Designing a minibinder against a YafQ family toxin

The target is a type II toxin-antitoxin system YafQ family toxin from Bacteroidota, possibly one domain of it: MTPLRKSETETPLHTNLSTIFYQASAVKYRIETPASFTKALKRCLKRGLKYENFEYVVKMLAKSGNLPPKYRQHKLSGKYDGLWECHIQPDWLLIWRQDDEKLVLVMINTGSHSDLF

The starting binder is a helical protein of 83 residues: MKEKERDEREKAQLNMFIAIIYLEDMIENNPKISKKLYELIKKEFYKDLKEQLKKAKNKEDKKFLKRMKKIMDKAFKKYEKKQ

Backbone model:
Amino acid sequence: MTPLRKSETETPLHTNLSTIFYQASAVKYRIETPASFTKALKRCLKRGLKYENFEYVVKMLAKSGNLPPKYRQHKLSGKYDGLWECHIQPDWLLIWRQDDEKLVLVMINTGSHSDLF
Amino acid sequence: MKEKERDEREKAQLNMFIAIIYLEDMIENNPKISKKLYELIKKEFYKDLKEQLKKAKNKEDKKFLKRMKKIMDKAFKKYEKKQ
């Protein structure tokens, strides 16, 4: 039987589904998604952008923090200094913070270039 | 406050959205979780989905939740087929 993995920093007021499922998974990084990111993602889905493309990218990031070259993963400067960016598909960007000490990915923003910049 | 209630609904949708990422990883890469743990995970997912559908305030939220259900129905079926 594989034991559940726990984040050392997690003291939940209420253990939620994502916490339980993270603990049952083998991903390297825990994912956090602030409310502002959820709004941005829902806007993209409403425009007809494909959830499956976003899901694949976030899955790859959760597993290793790295994406295949076609996603053009790179660090940003300027407005989003120190954050990472990739191209989920043409004109659909994802911006996140990566904490390699805590093994956490914080989804910051998503959308077209004009939405974000 | 109405904004606090909206924020809580969106946080719950967020948690379900991310839970799908983890469950798909479990399905692909950790097939040795116990049957008991698997059934608990499945039960809790559908319980949370049902509660969120009851609380949904608009068509957009309902569409999002139904999309999440469709994705997870497929994922659970896929996992059970491999077992």
């Amino acid at each position: 039987m594989t034991p559940l993995r726990k984040s050392e920093t997690e003291t939940p007021l209420h253990t939620n589904l994502s916490t339980i499922f993270y603990q049952a998974s083998a991903v390297k990084y825990r994912i956090e998604t602030p409310a502002s990111f959820t709004k941005a993602l829902k806007r993209c889905l409403k425009r007809g952008l494909k959830y499956e493309n976003f899901e694949y990218v976030v899955k790859m990031l959760a597993k290793s923090g790295n994406l295949p070259p076609k996603y053009r993963q790179h660090k940003l400067s300027g407005k989003y200094d120190g954050l990472w960016e990739c191209h989920i598909q043409p004109d659909w960007l994802l911006i996140w913070r990566q904490d390699d000490e805590k093994l956490v990915l914080v989804m910051i923003n998503t959308g077209s270039h004009s939405d974000l910049f | 406050m109405k904004e606090k209630e909206r924020d809580e609904r969106e946080k719950a949708q967020l948690n379900m959205f991310i839970a799908i990422i983890y469950l798909e990883d479990m399905i692909e890469n950790n097939p040795k979780i116990s049957k008991k743990l698997y059934e608990l995970i499945k039960k809790e997912f559908y319980k949370d989905l049902k509660e969120q559908l009851k609380k949904a305030k608009n068509k957009e939220d309902k569409k999002f939740l139904k999309r999440m259900k469709k994705i997870m129905d497929k994922a659970f079926k896929k996992y059970e087929k491999k077992q």

The site combines nonpolar target side chains (Leu17, Phe21, Val27, Ile31, Tyr51, Phe54, Val58) with lysines 39, 42, 46, 59 and 63 and the acidic Glu55. Binder helix 1 lies across it, flanked by helices 2 and 3. All structures and outcomes here are computed, and none is confirmed by experiment. Each trial edits the best binder so far, called the parent.

Trial 1. Ala19→Leu and Tyr22→Gln both lie in helix 1. Ala19 touches target Leu17 and Phe21, while Tyr22 rests against target Ser18, Phe21, Tyr22, Val27 and Ile31 and hydrogen-bonds to the Ile31 backbone. Following these edits, predicted binding is far worse than the parent's. No reliable placement emerges, and either crowding at 19 or loss of the ring could be responsible.

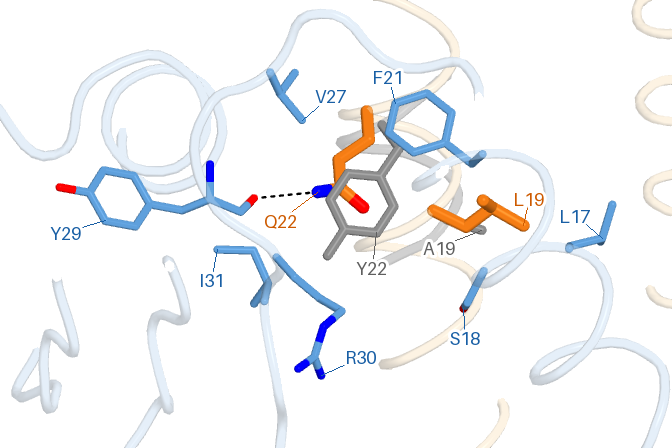
Ala19→Leu and Tyr22→Gln near target Leu17, Phe21 and Ile31, with old side chains gray, new ones orange and target residues blue. Dashes in these pictures mark polar contacts in a single prediction; some don't hold up in repeat predictions, and the text doesn't count them.

Trial 2. Glu24→Val replaces a helix 1 acid that pairs with target Lys59 but lies near Glu55, and Glu44→Asp shortens a helix 2 residue grazing target Leu17. The variant is expected to show weaker binding. Its position is uncertain; losing the salt bridge is a plausible cause, though neither edit is isolated.

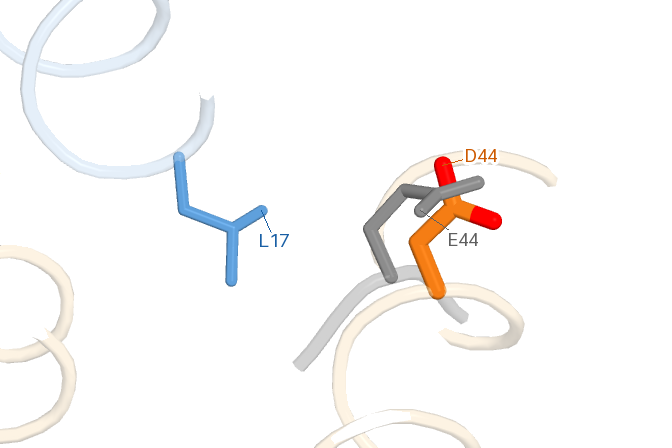
Glu44→Asp beside target Leu17.

Trial 3. Tyr22→Arg alone replaces the ring lying between target Phe21, Val27 and Ile31. The predicted effect is strongly unfavorable, and the binder finds no dependable orientation. A flexible, charged chain probably cannot fill this largely nonpolar pocket as tyrosine does.

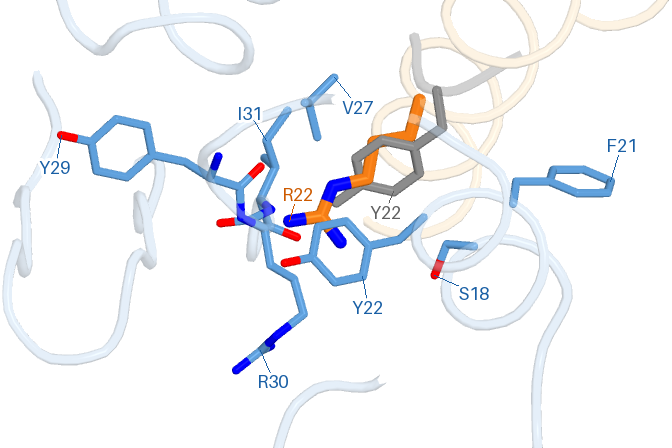
Tyr22→Arg, overlaid on the parent's pose, near target Phe21, Val27 and Ile31.

Trial 4. Asp7→Glu lengthens a helix 1 acid that has no stable target contact. With it installed, the binder is modelled as about equivalent, and the parent stays. Glutamate keeps the charge and likewise finds no lasting partner.

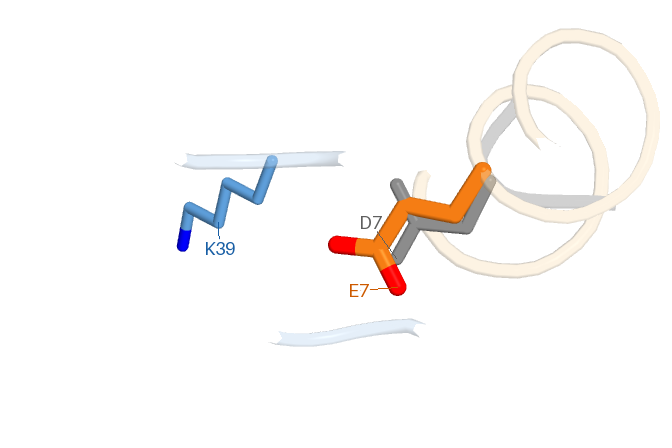
Asp7→Glu near target Lys39, with the parent overlaid on the new pose.

Trial 5. Lys32→Ser changes a binder loop residue with no persistent hold on the target. The variant is predicted to bind about as well and is not kept. Serine is equally uninvolved, so this charge appears dispensable.

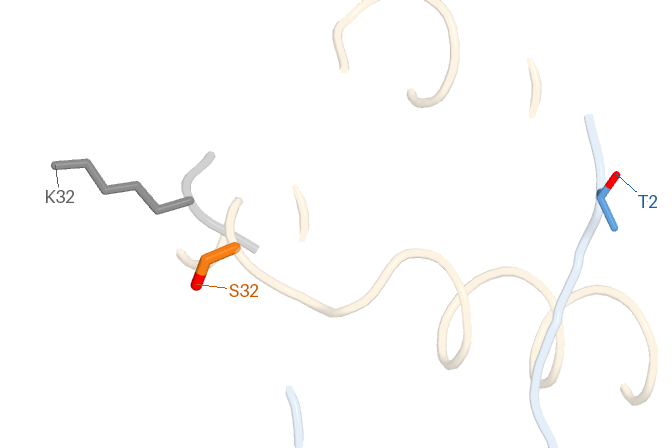
Lys32→Ser with target Thr2.

Trial 6. Ala19→Ile and Leu23→Pro alter helix 1 residues that both touch target Phe21, with Ala19 also meeting Leu17. Following these edits, computed binding is far worse, and no trustworthy complex forms. Proline lacks the amide hydrogen a helix needs and branched isoleucine may crowd the surface, but the effects cannot be separated.

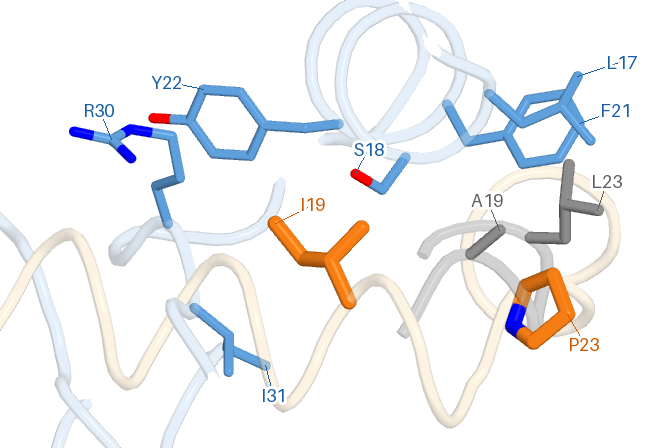
Ala19→Ile and Leu23→Pro, overlaid on the parent's pose, near target Leu17 and Phe21.

Trial 7. Ile71→Met changes a helix 3 residue resting on target Tyr51. The variant is expected to show much stronger binding and becomes the parent. Met71 keeps Tyr51 and reaches Glu55, probably because it is longer and more flexible. Binder Glu3 and Asp7 also gain salt bridges to target Lys39, while binder Ala19 and Ile21 leave target Phe21 and Val58, so a broader adjustment may contribute.

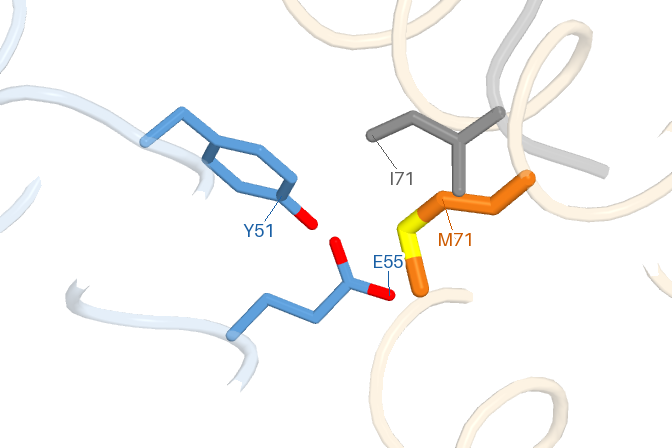
Ile71→Met with target Tyr51 and Glu55.

Trial 8. Tyr22→His swaps the ring that touches target Phe21 and Val27 and bonds to the Ile31 backbone. The prediction is strongly unfavorable, with no settled binding position. Histidine is aromatic, but probably too short and polar to reproduce both packing and hydrogen bond.

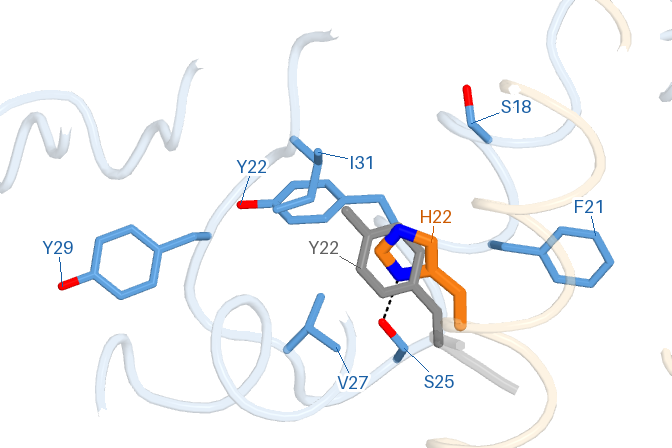
Tyr22→His near target Phe21, Val27 and Ile31.

Trial 9. Gln13→Asn shortens a helix 1 residue hydrogen-bonded to target Lys42, and Tyr22→Asp replaces the ring beside target Phe21. With both installed, the binder is predicted to be far inferior and cannot be placed reliably. The other Tyr22 edits suggest that losing the ring would suffice, leaving the effect of Asn13 unknown.

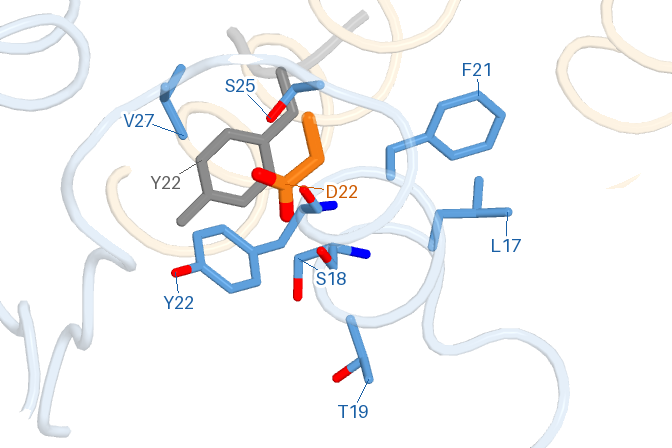
Tyr22→Asp, overlaid on the parent's pose, near target Ser18, Phe21 and Val27.

Trial 10. Ala19→Phe enlarges a residue now touching target Leu17 and Ser18. The variant binds worse in the model. Phe19 meets target His14, Leu17 and Phe21, but binder Phe45 loses its contacts with the latter two. The bulky ring seems to displace existing packing, in keeping with the poor predictions for variants carrying Leu19 or Ile19.

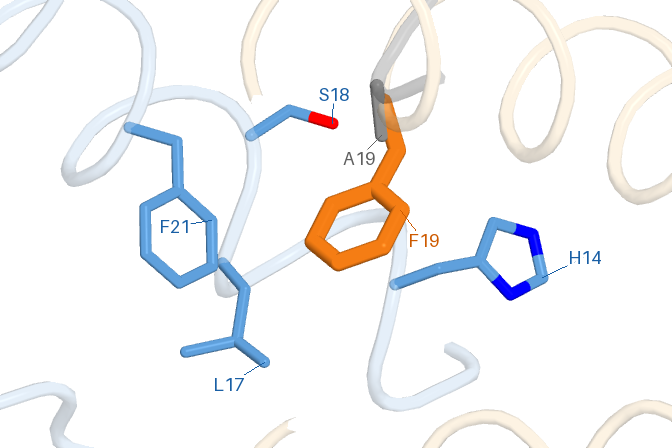
Ala19→Phe with target His14, Leu17, Ser18 and Phe21.

Trial 11. Phe17→Asp replaces a helix 1 ring nestled against target Tyr51, Phe54, Glu55 and Val58. Following this edit, the target is expected to be bound far more weakly. Asp17 retains only Tyr51. It likely leaves the nonpolar patch uncovered while bringing negative charge toward Glu55.

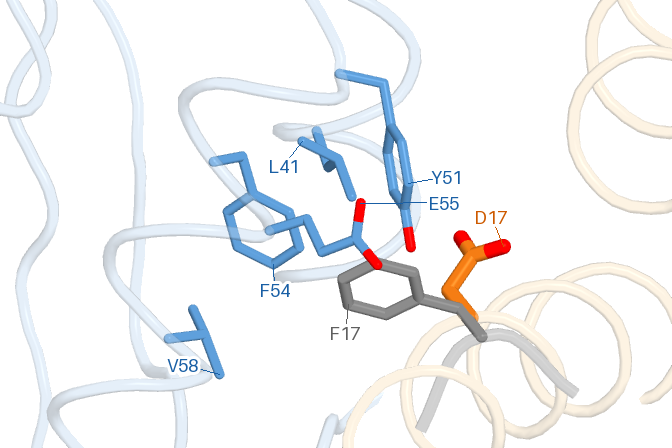
Phe17→Asp with target Tyr51, Phe54, Glu55 and Val58.

Trial 12. Phe17→Trp enlarges that same ring against target Tyr51 and Phe54, and Glu24→Gln neutralizes the partner of target Lys59. The variant is predicted to show much weaker binding. Trp17 keeps the old contacts, whereas Gln24 trades the salt bridge for a hydrogen bond to target Glu55. Binder Met26 and Phe45 also leave target Phe21. Excess bulk, lost charge or both may be at fault.

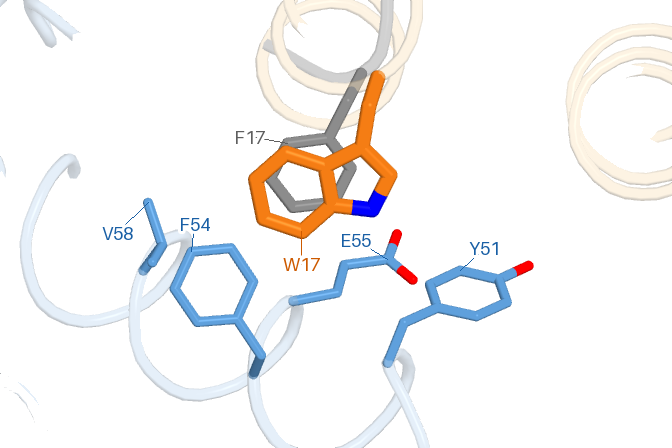
Phe17→Trp with target Tyr51, Phe54, Glu55 and Val58.

Trial 13. Ile18→Leu moves the branch point of a helix 1 residue touching target Ser18, Ile31 and Thr33. The computed effect is favorable, and the variant becomes the parent. Leu18 touches only Ile31, so its own contacts do not explain the gain. Leucine's greater helix preference may help, as may a new salt bridge from binder Asp25 to target Lys63.

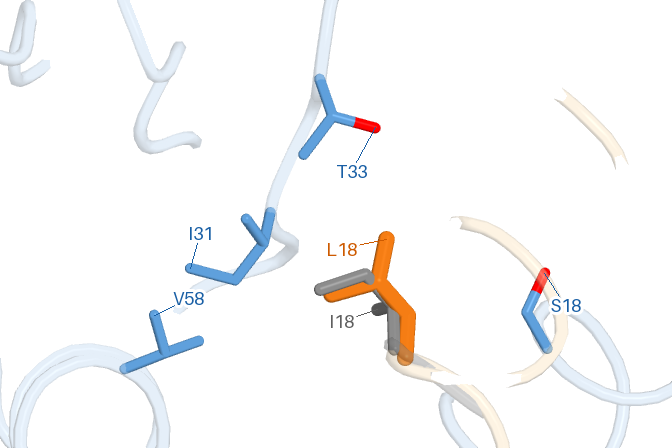
Ile18→Leu with target Ser18, Ile31 and Thr33.

Trial 14. Glu44→Lys reverses the charge of the helix 2 residue that brushes target Leu17. With it installed, the binder is modelled as far inferior. Lys44 lies against target Asn16 and Leu17, but binder Leu23 leaves target Phe21 and the new Lys63 bridge disappears. The added contacts may come at the expense of the wider fit.

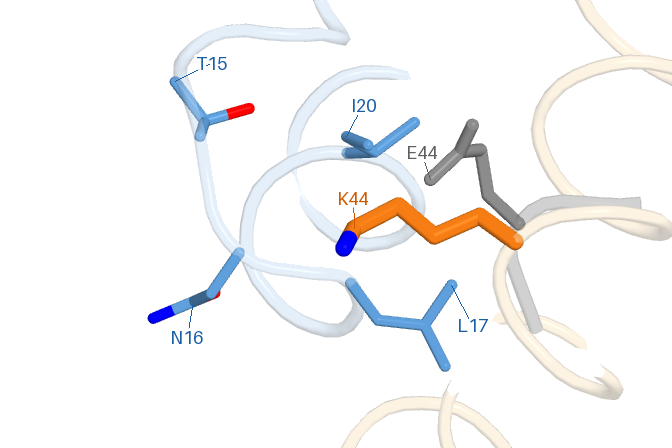
Glu44→Lys near target Asn16 and Leu17, with the parent overlaid on the new pose.

Trial 15. Glu10→Asp shortens a helix 1 residue lying on target Thr38 and Lys42, and Met68→Lys charges a helix 3 residue on target Tyr51. The variant is predicted to bind far worse. Asp10 and Lys68 form salt bridges with target Lys42 and Glu55 respectively, but the binder shifts, and its Phe17 and Lys68 both lack contact with Tyr51. The new ion pairs apparently cannot repay the lost packing, though neither edit is tested alone.

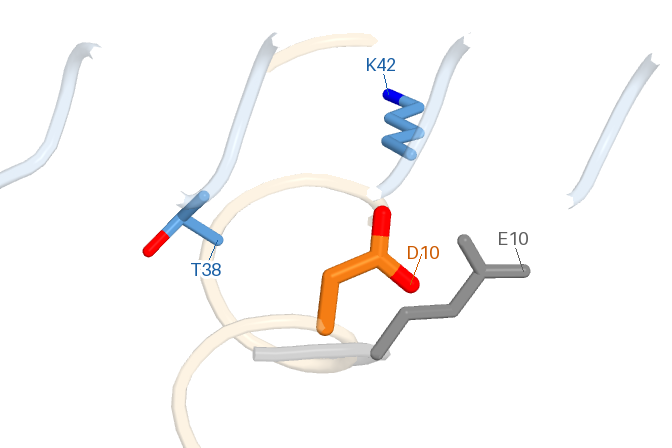
Glu10→Asp near target Thr38 and Lys42, with the parent overlaid on the new pose.

Trial 16. Glu3→Phe and Asp25→Glu both sit in helix 1. Glu3 only skims target Lys39, while Asp25 hydrogen-bonds to the backbone of target Ala26 and Val27 and pairs with Lys63. Following these edits, expected binding is far worse. Phe3 finds no stable partner, Glu25 merely leans on Val27 and Lys63, and binder Glu28 loses its bridges to target Lys59 and Lys63. The longer acid probably misfits the loop, although Phe3 may contribute.

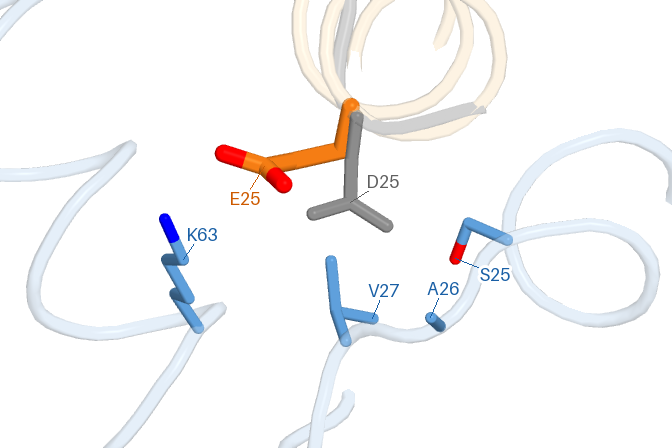
Asp25→Glu with target Ser25, Ala26, Val27 and Lys63.

Trial 17. Leu14→Met and Met26→Tyr alter helix 1, where Leu14 touches target Thr33 and Thr38, and Met26 touches target Phe21 and Ala24. The variant is predicted to show stronger binding and becomes the parent. Met14 adds target Leu41, and Tyr26 keeps its predecessor's partners. Longer reach at 14 or aromatic packing at 26 could account for the gain.

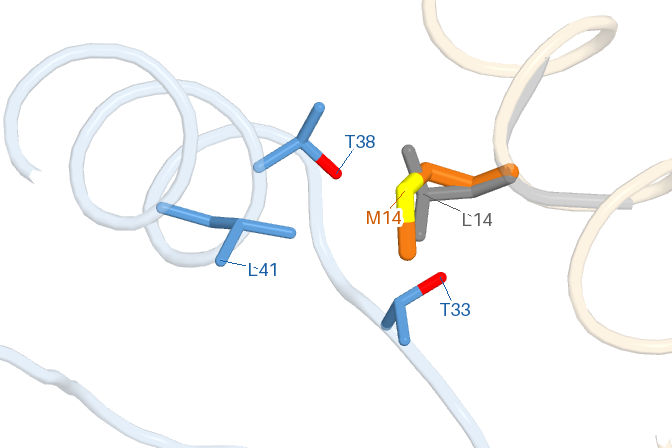
Leu14→Met with target Thr33, Thr38 and Leu41.

Trial 18. Lys2→Met changes a residue near the binder's N terminus that makes no lasting target contact. The model shows essentially no effect, and the parent stays. Met2 also remains outside the interface, which likely explains the indifference.

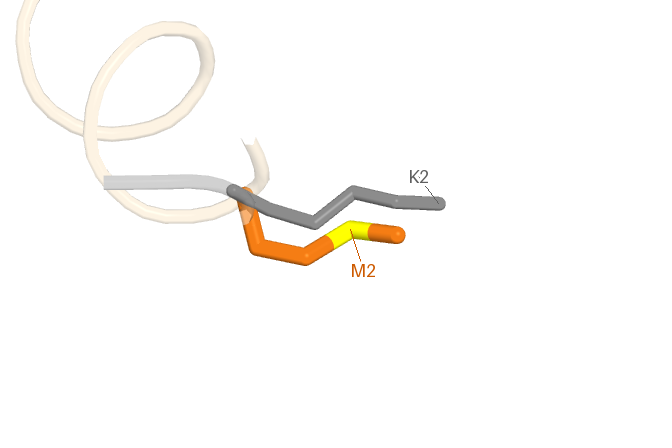
Lys2→Met, with no target residue close enough to draw.

The best design comes from trial 17. It carries Ile71→Met, Ile18→Leu, Leu14→Met and Met26→Tyr, and is predicted to bind far better than the start, with a confidently modelled interface: MKEKERDEREKAQMNMFLAIIYLEDYIENNPKISKKLYELIKKEFYKDLKEQLKKAKNKEDKKFLKRMKKMMDKAFKKYEKKQ

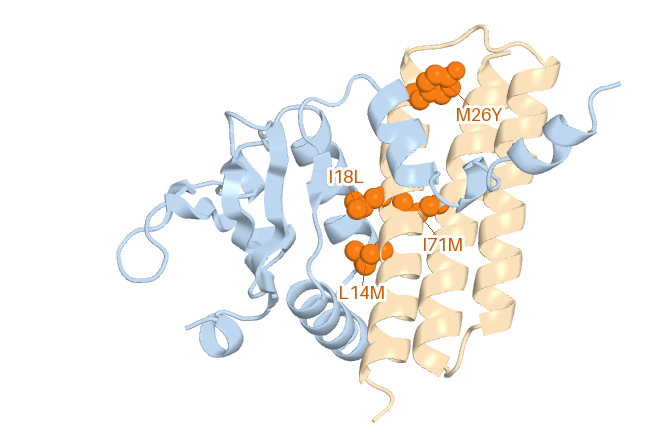
The final complex, with the target pale blue, the binder pale orange and the side chains that differ from the start as orange spheres.

The predictions favor a binder anchored by aromatic residues on helix 1: Tyr22 against target Phe21 and Val27, bonded to the Ile31 backbone, and Phe17 on target Tyr51, Phe54 and Val58. Around them, the preferred binder side chains are a small alanine at 19, leucine at 18 and flexible methionine at 71. Met14 with Tyr26 is favored as a pair.

On less isolated evidence, the predictions also favor keeping binder Met68 on target Tyr51, the short Asp25 at the target's Ala26–Val27 loop, and acids such as Glu24 and Glu28 facing its lysines. They argue against replacing Tyr22 with polar or charged residues, and against aspartate at 17, bulk at 19, lysine at 44 and probably proline within helix 1. Extra contacts alone do not ensure better predicted binding, especially when they displace existing packing.